Tuning a nanobody against chloroplast IF-1

The target is chloroplastic translation initiation factor IF-1: MEKQNLIDMEGVVTESLPNAMFRVCLDNGCQVLTHISGKIRRNYIRILPGDRVKVELSPYDLTKGRITYRLRTKSSNP

The starting nanobody, numbered sequentially along its chain: QVQLVESGGGLVQAGGSLRLSCAASGSLASMNMVGWYRQAPGKQRDFLAVISNRGITYYADSVKGRFTISRDNAKNTAYLQMNSLKVEDTAVYYCAAFRSGSGSSSYWGQGTQVTVSS

The two are predicted to dock like this:
Amino acid sequence: MEKQNLIDMEGVVTESLPNAMFRVCLDNGCQVLTHISGKIRRNYIRILPGDRVKVELSPYDLTKGRITYRLRTKSSNP
Amino acid sequence: QVQLVESGGGLVQAGGSLRLSCAASGSLASMNMVGWYRQAPGKQRDFLAVISNRGITYYADSVKGRFTISRDNAKNTAYLQMNSLKVEDTAVYYCAAFRSGSGSSSYWGQGTQVTVSS
């Protein structure tokens, strides 16, 4: 669980799923299944398809990760 | 189902180089990401590097500039080129392959020992 073992990548959200989960297409071309971090949830940050996000991948399962930042929203969100 | 077998480990002097191979029994091309990890006795397994099926790489800071990951889908093999080896690089090295999408899968090799002597 130490931060030095986390893998940080950027990508674009491709799909919203139930229970605050999202598919993200990472810049390396791979889709991963993510959930939002507590920070995202506590700050009421809305994640939508098209948004650019930072993802922390599990070092033990690179197909799963956690959205930690919304870097850029591409749509005309209110 | 994919099986992974690492090879190329051994004893090497500090400052030396070593190339590890990861041969897949199934299609490596179908794996979205292939990665290398290591684990020293009594320590957590460390991520080292990953390469996507598009050839885009990502490295842990501890090995950036010294290690190079590559894959050769025609040979169904991934590689880790390790240069400027240090005693601290002594560990069991594992290859892993990940298929992402709607049904994710992960596969791990049994590991190959690398020992760096001073």

All structures and binding effects here are computed predictions, not experimental measurements.

1. What does Y58L+S100F+G101H do? In CDR2, Y58 lies against target I7, D8 and M9 and hydrogen-bonds to D8's backbone. In CDR3, S100 bonds to target Q31's backbone and touches T63, while G101 grazes Q31. The predicted effect is negative, and no reliable pose emerges. Leucine cannot supply tyrosine's hydroxyl, which may matter, but any of the mutations could be responsible.

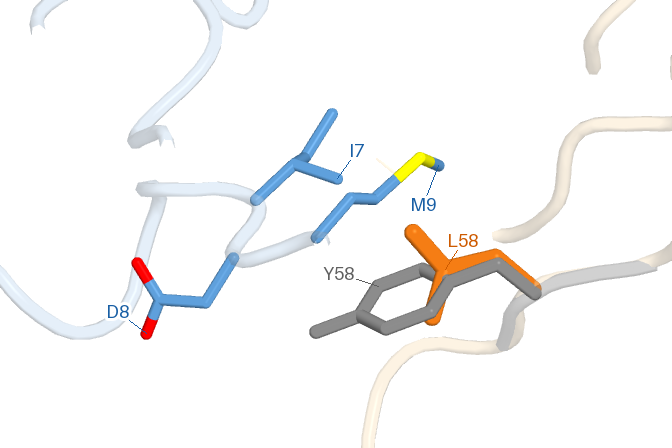
Y58L overlaid on the earlier pose near target I7, D8 and M9, with the old side chain gray, the new one orange and target residues blue. Each close-up shows one of several predicted models, with close polar atoms joined by dashes; only those that persist from model to model count as bonds in the text.

2. How does S105A+S106N fare in CDR3? S105 skims target T63, and S106 has no lasting contact. The pair comes out ahead in the prediction and becomes the parent sequence. A105 sits clear of the target, while N106 just reaches target Y60 and D61. Its longer polar side chain may help, though such light contacts explain little.

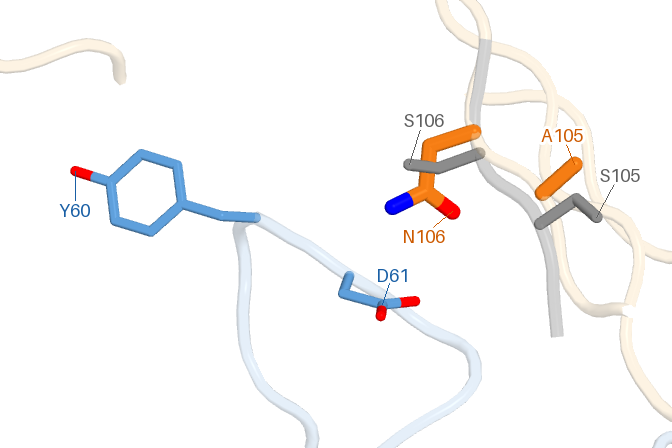
S106N and S105A with target Y60 and D61.

3. What about V50A+Y58H in CDR2? V50 rests on target L62, and Y58 spans target I7 to M9. The modelled interface deteriorates sharply. A50 hardly reaches L62, and H58 keeps only M9, losing the backbone hydrogen bond. Both smaller side chains probably leave hydrophobic surface uncovered.

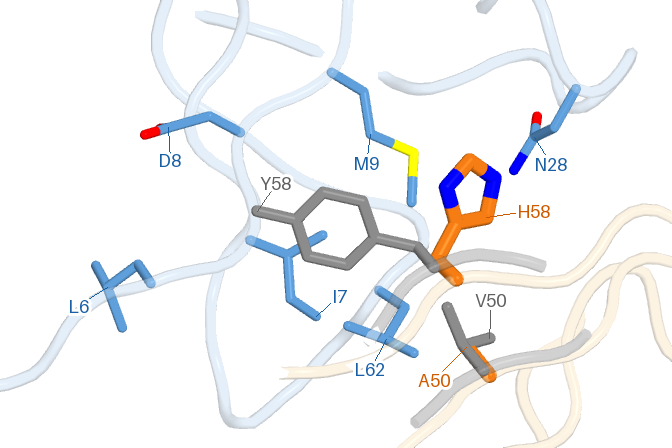
Y58H and V50A amid target I7, D8, M9 and L62.

4. Does N106K make a difference? N106 lightly touches target Y60 and D61. Predicted binding is essentially unchanged, so asparagine stays. K106 lies against D61, an apparently favorable pairing of charges, but solvent exposure and lysine's flexibility may offset any gain.

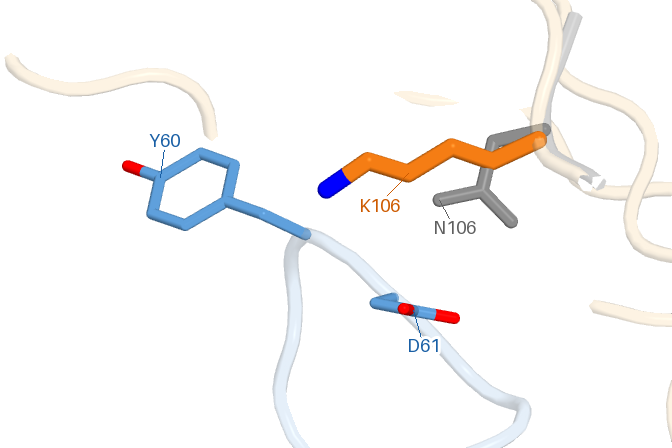
N106K beside target Y60 and D61.

5. What happens with R99P in CDR3? R99 only brushes target T63. The mutation is predicted to impair binding. P99 brushes T63 too, and N106 gains a hydrogen bond to target D61, but S100 loses its hold on target Q31 and T63. Proline's constrained backbone probably shifts its neighbor.

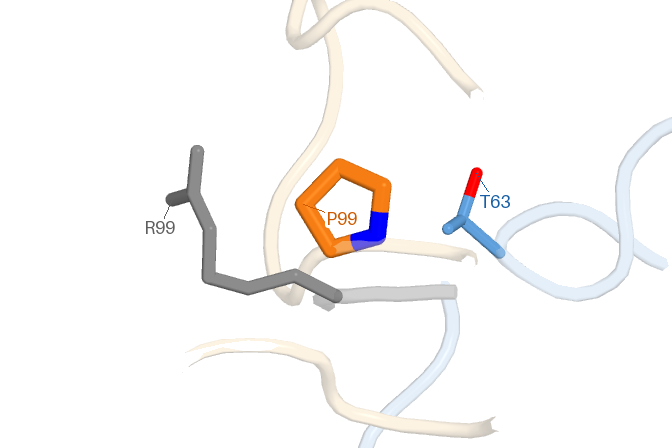
R99P next to target T63.

6. Where does M33F+S100G lead? M33, in CDR1, sits against target C30 and L62, while S100 holds target Q31 and T63. The prediction comes out about level, and the parent sequence stands. F33 reaches further, adding target M9, L26 and L57, but G100 loses the Q31 hydrogen bond, and CDR2's contacts around target N28 rearrange. Gains and losses may cancel.

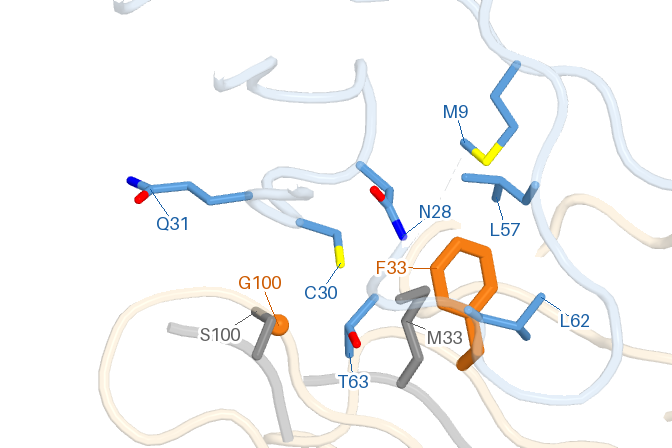
M33F and S100G among target M9, C30, Q31, L57, L62 and T63.

7. What comes of S52N+F98L+N106D? S52, in CDR2, nestles against target N28 and bonds to its backbone. F98, in CDR3, covers target D61 and L62, and N106 grazes target Y60 and D61. The variant is predicted to bind much worse, with no trustworthy pose. Placing aspartate near D61 could cause repulsion, though losing the small serine or the aromatic ring might matter as much.

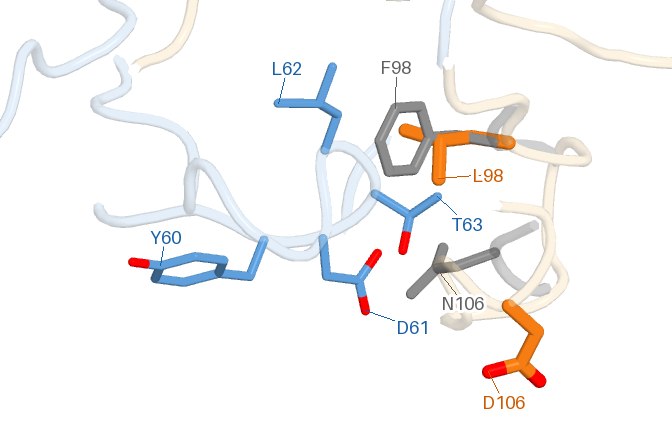
F98L and N106D overlaid on the earlier pose, near target Y60, D61, L62 and T63.

8. How about M33F+S100I+S104L? M33 touches target C30 and L62, S100 engages target Q31 and T63, and S104 skims T63. The predicted effect is strongly negative, and the binder's placement is uncertain. Since F33 was tolerated in round 6, suspicion falls on the greasy replacements for the CDR3 serines, or on crowding among the three.

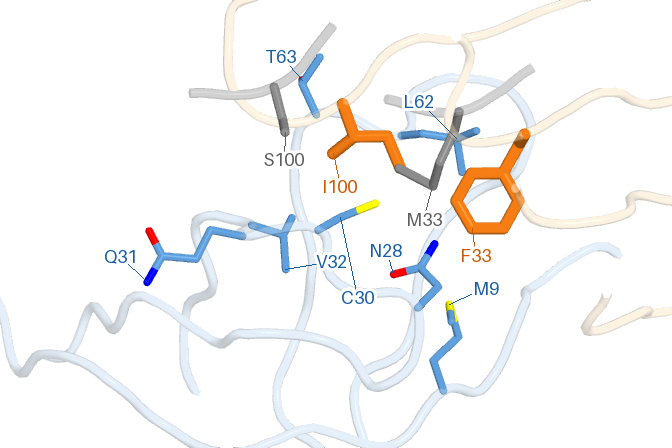
M33F and S100I with target C30, Q31, V32, L62 and T63.

9. What does M33L+Y58L+N106P bring? M33 meets target C30 and L62, Y58 lines target I7 to M9, and N106 brushes target Y60 and D61. The combination comes out behind in the prediction. The nanobody docks differently: L33 lands on I7 and M9, L58 moves to C30, L62 and T63, and P106 has no stable partner. Y58 may normally help fix the orientation.

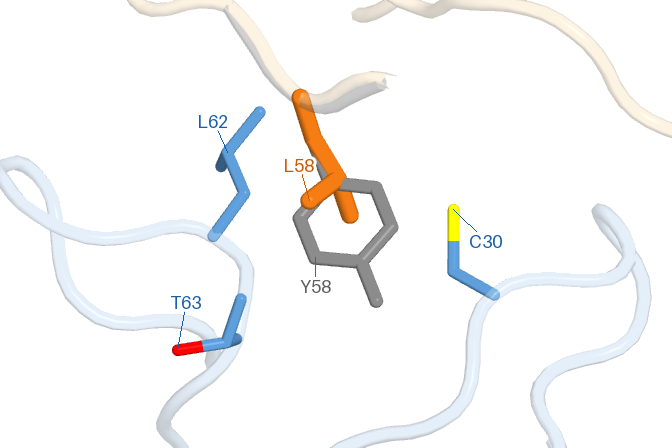
Y58L with the old binder overlaid on the new pose, beside target C30, L62 and T63.

10. Does N53H matter? N53, in CDR2, makes no persistent contact with the target. The modelled interface improves, and the mutation joins the parent sequence. H53 has no persistent contact here either, so contacts leave the gain unexplained. An effect on loop shape is possible.

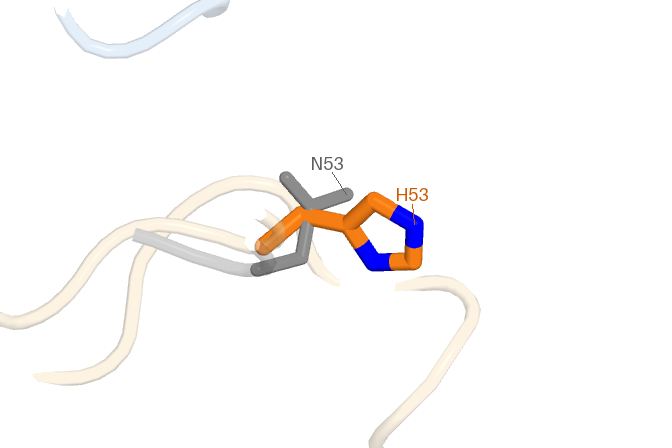
N53H, with no target residue close enough to draw.

11. What is the effect of I56S? I56, in CDR2, leans on target N28. This variant is predicted to bind worse. S56 still touches N28, but with much less nonpolar surface, so it probably shields that spot less well.

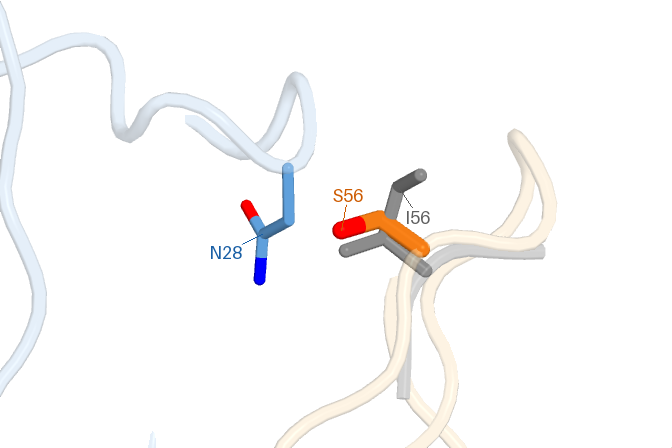
I56S beside target N28.

12. How does T57P+S100H+S102P turn out? T57 in CDR2 and S102 in CDR3 have no regular target partners, while S100 bonds to target Q31's backbone and touches T63. The predicted effect is positive, and all three enter the parent sequence. H100 lies against target V32 and T63 and bonds to L62's backbone, although binder N32 loses target C30. Histidine offers both a ring and hydrogen bonding, and the prolines, still out of contact, may stiffen their loops. Their separate contributions are unknown.

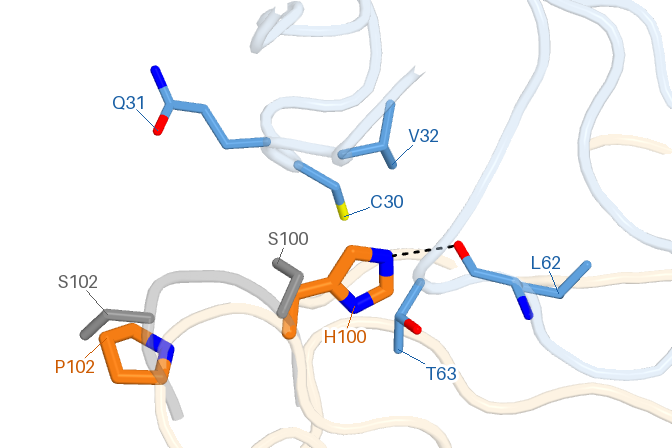
S100H and S102P with target Q31, V32, L62 and T63.

13. What follows from R54Y+F98Y? R54, in CDR2, rests on target G29, and F98 on target D61 and L62. The pair falls far behind in the prediction. Y54 keeps G29, Y98 adds target T63, and H100 gains a bond to target Q31's backbone. However, contacts present in the parent sequence by now disappear: H53 with target G29 and C30, and N106's hydrogen bond to D61. Either tyrosine may displace its neighbors.

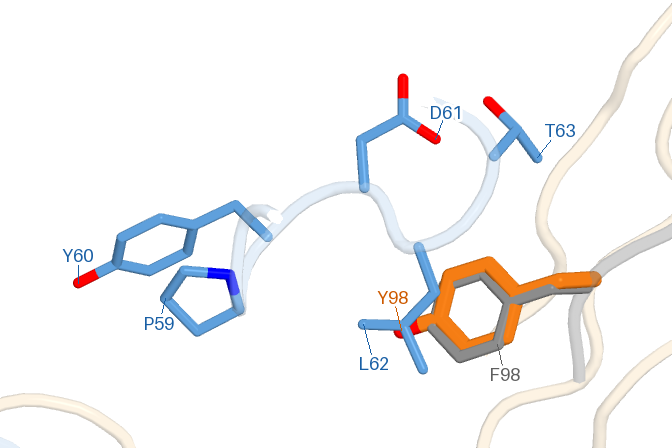
F98Y among target P59, Y60, D61, L62 and T63.

14. And Y58N+F98W+N106G? Y58 covers target I7 to M9 and now bonds to the backbones of L6 and D8. F98 sits on target D61 and L62, and N106 bonds to D61. The modelled interface deteriorates badly. N58 retains only M9, G106 loses contact, and W98 spreads onto target T63. H100 lets go of target V32 and L62, and framework R45 loses its bond to target Y60. The lost hydrogen bonds probably outweigh the larger ring.

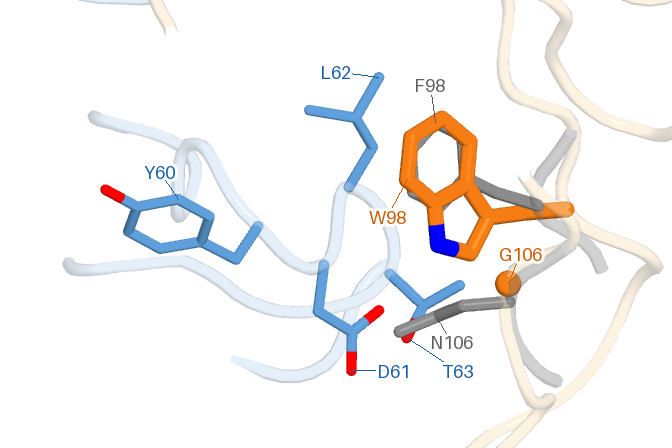
F98W and N106G near target Y60, D61, L62 and T63.

15. What does S52I+N106L change? S52 hydrogen-bonds to target N28's backbone, and N106 to target D61. These mutations are predicted to impair binding severely, and no dependable pose is found. Neither new side chain can hydrogen-bond, and isoleucine may be too bulky where serine sat.

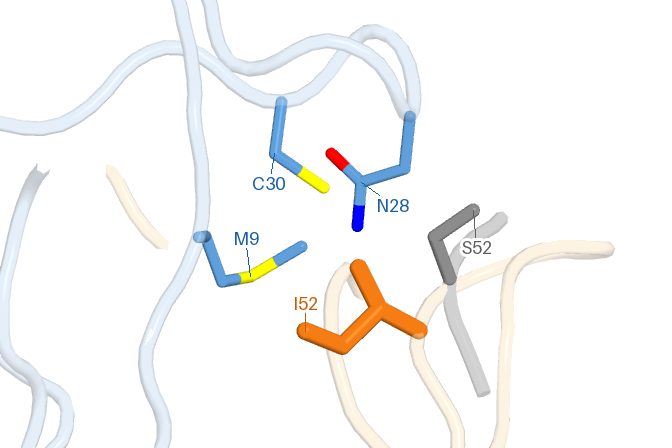
S52I with target M9, N28 and C30.

16. How does R54L+F98L compare? R54 touches target G29, and F98 covers target D61 and L62. The variant is predicted to bind far worse. L54 keeps G29, while L98 trades D61 for T63. H100 swaps target V32 and L62 for a bond to Q31's backbone, and framework F47 gains target P59 but loses its bond to N5. Phenylalanine's shape may help position H100, though R54L could share the blame.

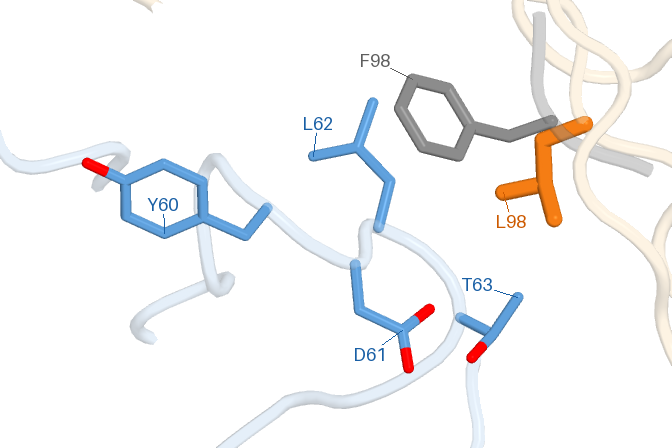
F98L beside target Y60, D61, L62 and T63.

The best design comes from round 12 and carries N53H+T57P+S100H+S102P+S105A+S106N. It is predicted to bind far better than the starting nanobody, with a confidently modelled interface: QVQLVESGGGLVQAGGSLRLSCAASGSLASMNMVGWYRQAPGKQRDFLAVISHRGIPYYADSVKGRFTISRDNAKNTAYLQMNSLKVEDTAVYYCAAFRHGPGSANYWGQGTQVTVSS

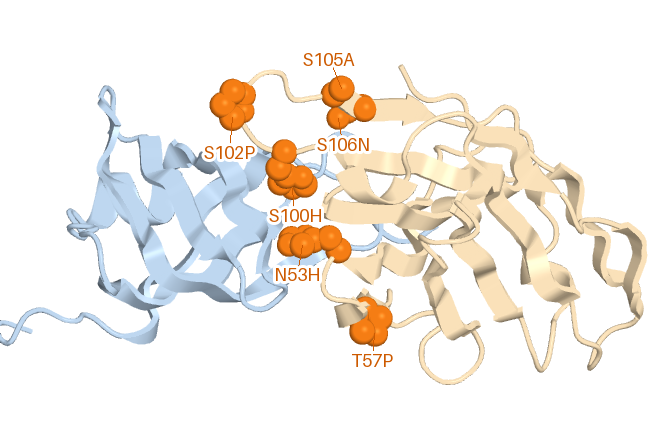
The final complex, with the target pale blue, the binder pale orange and side chains that differ from the start as orange spheres.

So what does this target want? The predictions favor hydrophobic cover for target L62 from binder M33, V50 and F98, and a tyrosine at binder position 58 that lies along target I7 to M9 and bonds to the backbone. Around target N28 to C30, they favor a small hydrogen-bonding S52, a nonpolar I56, and H53 beside R54. In CDR3, they favor histidine at 100, against target V32 and T63, and a polar side chain at 106 facing target D61, where asparagine and lysine do about equally well. The framework also contributes, though it was never varied: Y37, R45 and W108 meet target P59 and Y60, while Q44, F47 and A60 meet the target's N-terminal stretch.

The predictions argue against shrinking binder I56 or placing proline at 99. Every variant replacing S52, R54, Y58 or F98 also did worse, but always alongside other mutations, so those warnings are less specific. Added contacts alone do not ensure better predicted binding, especially when existing hydrogen bonds are lost.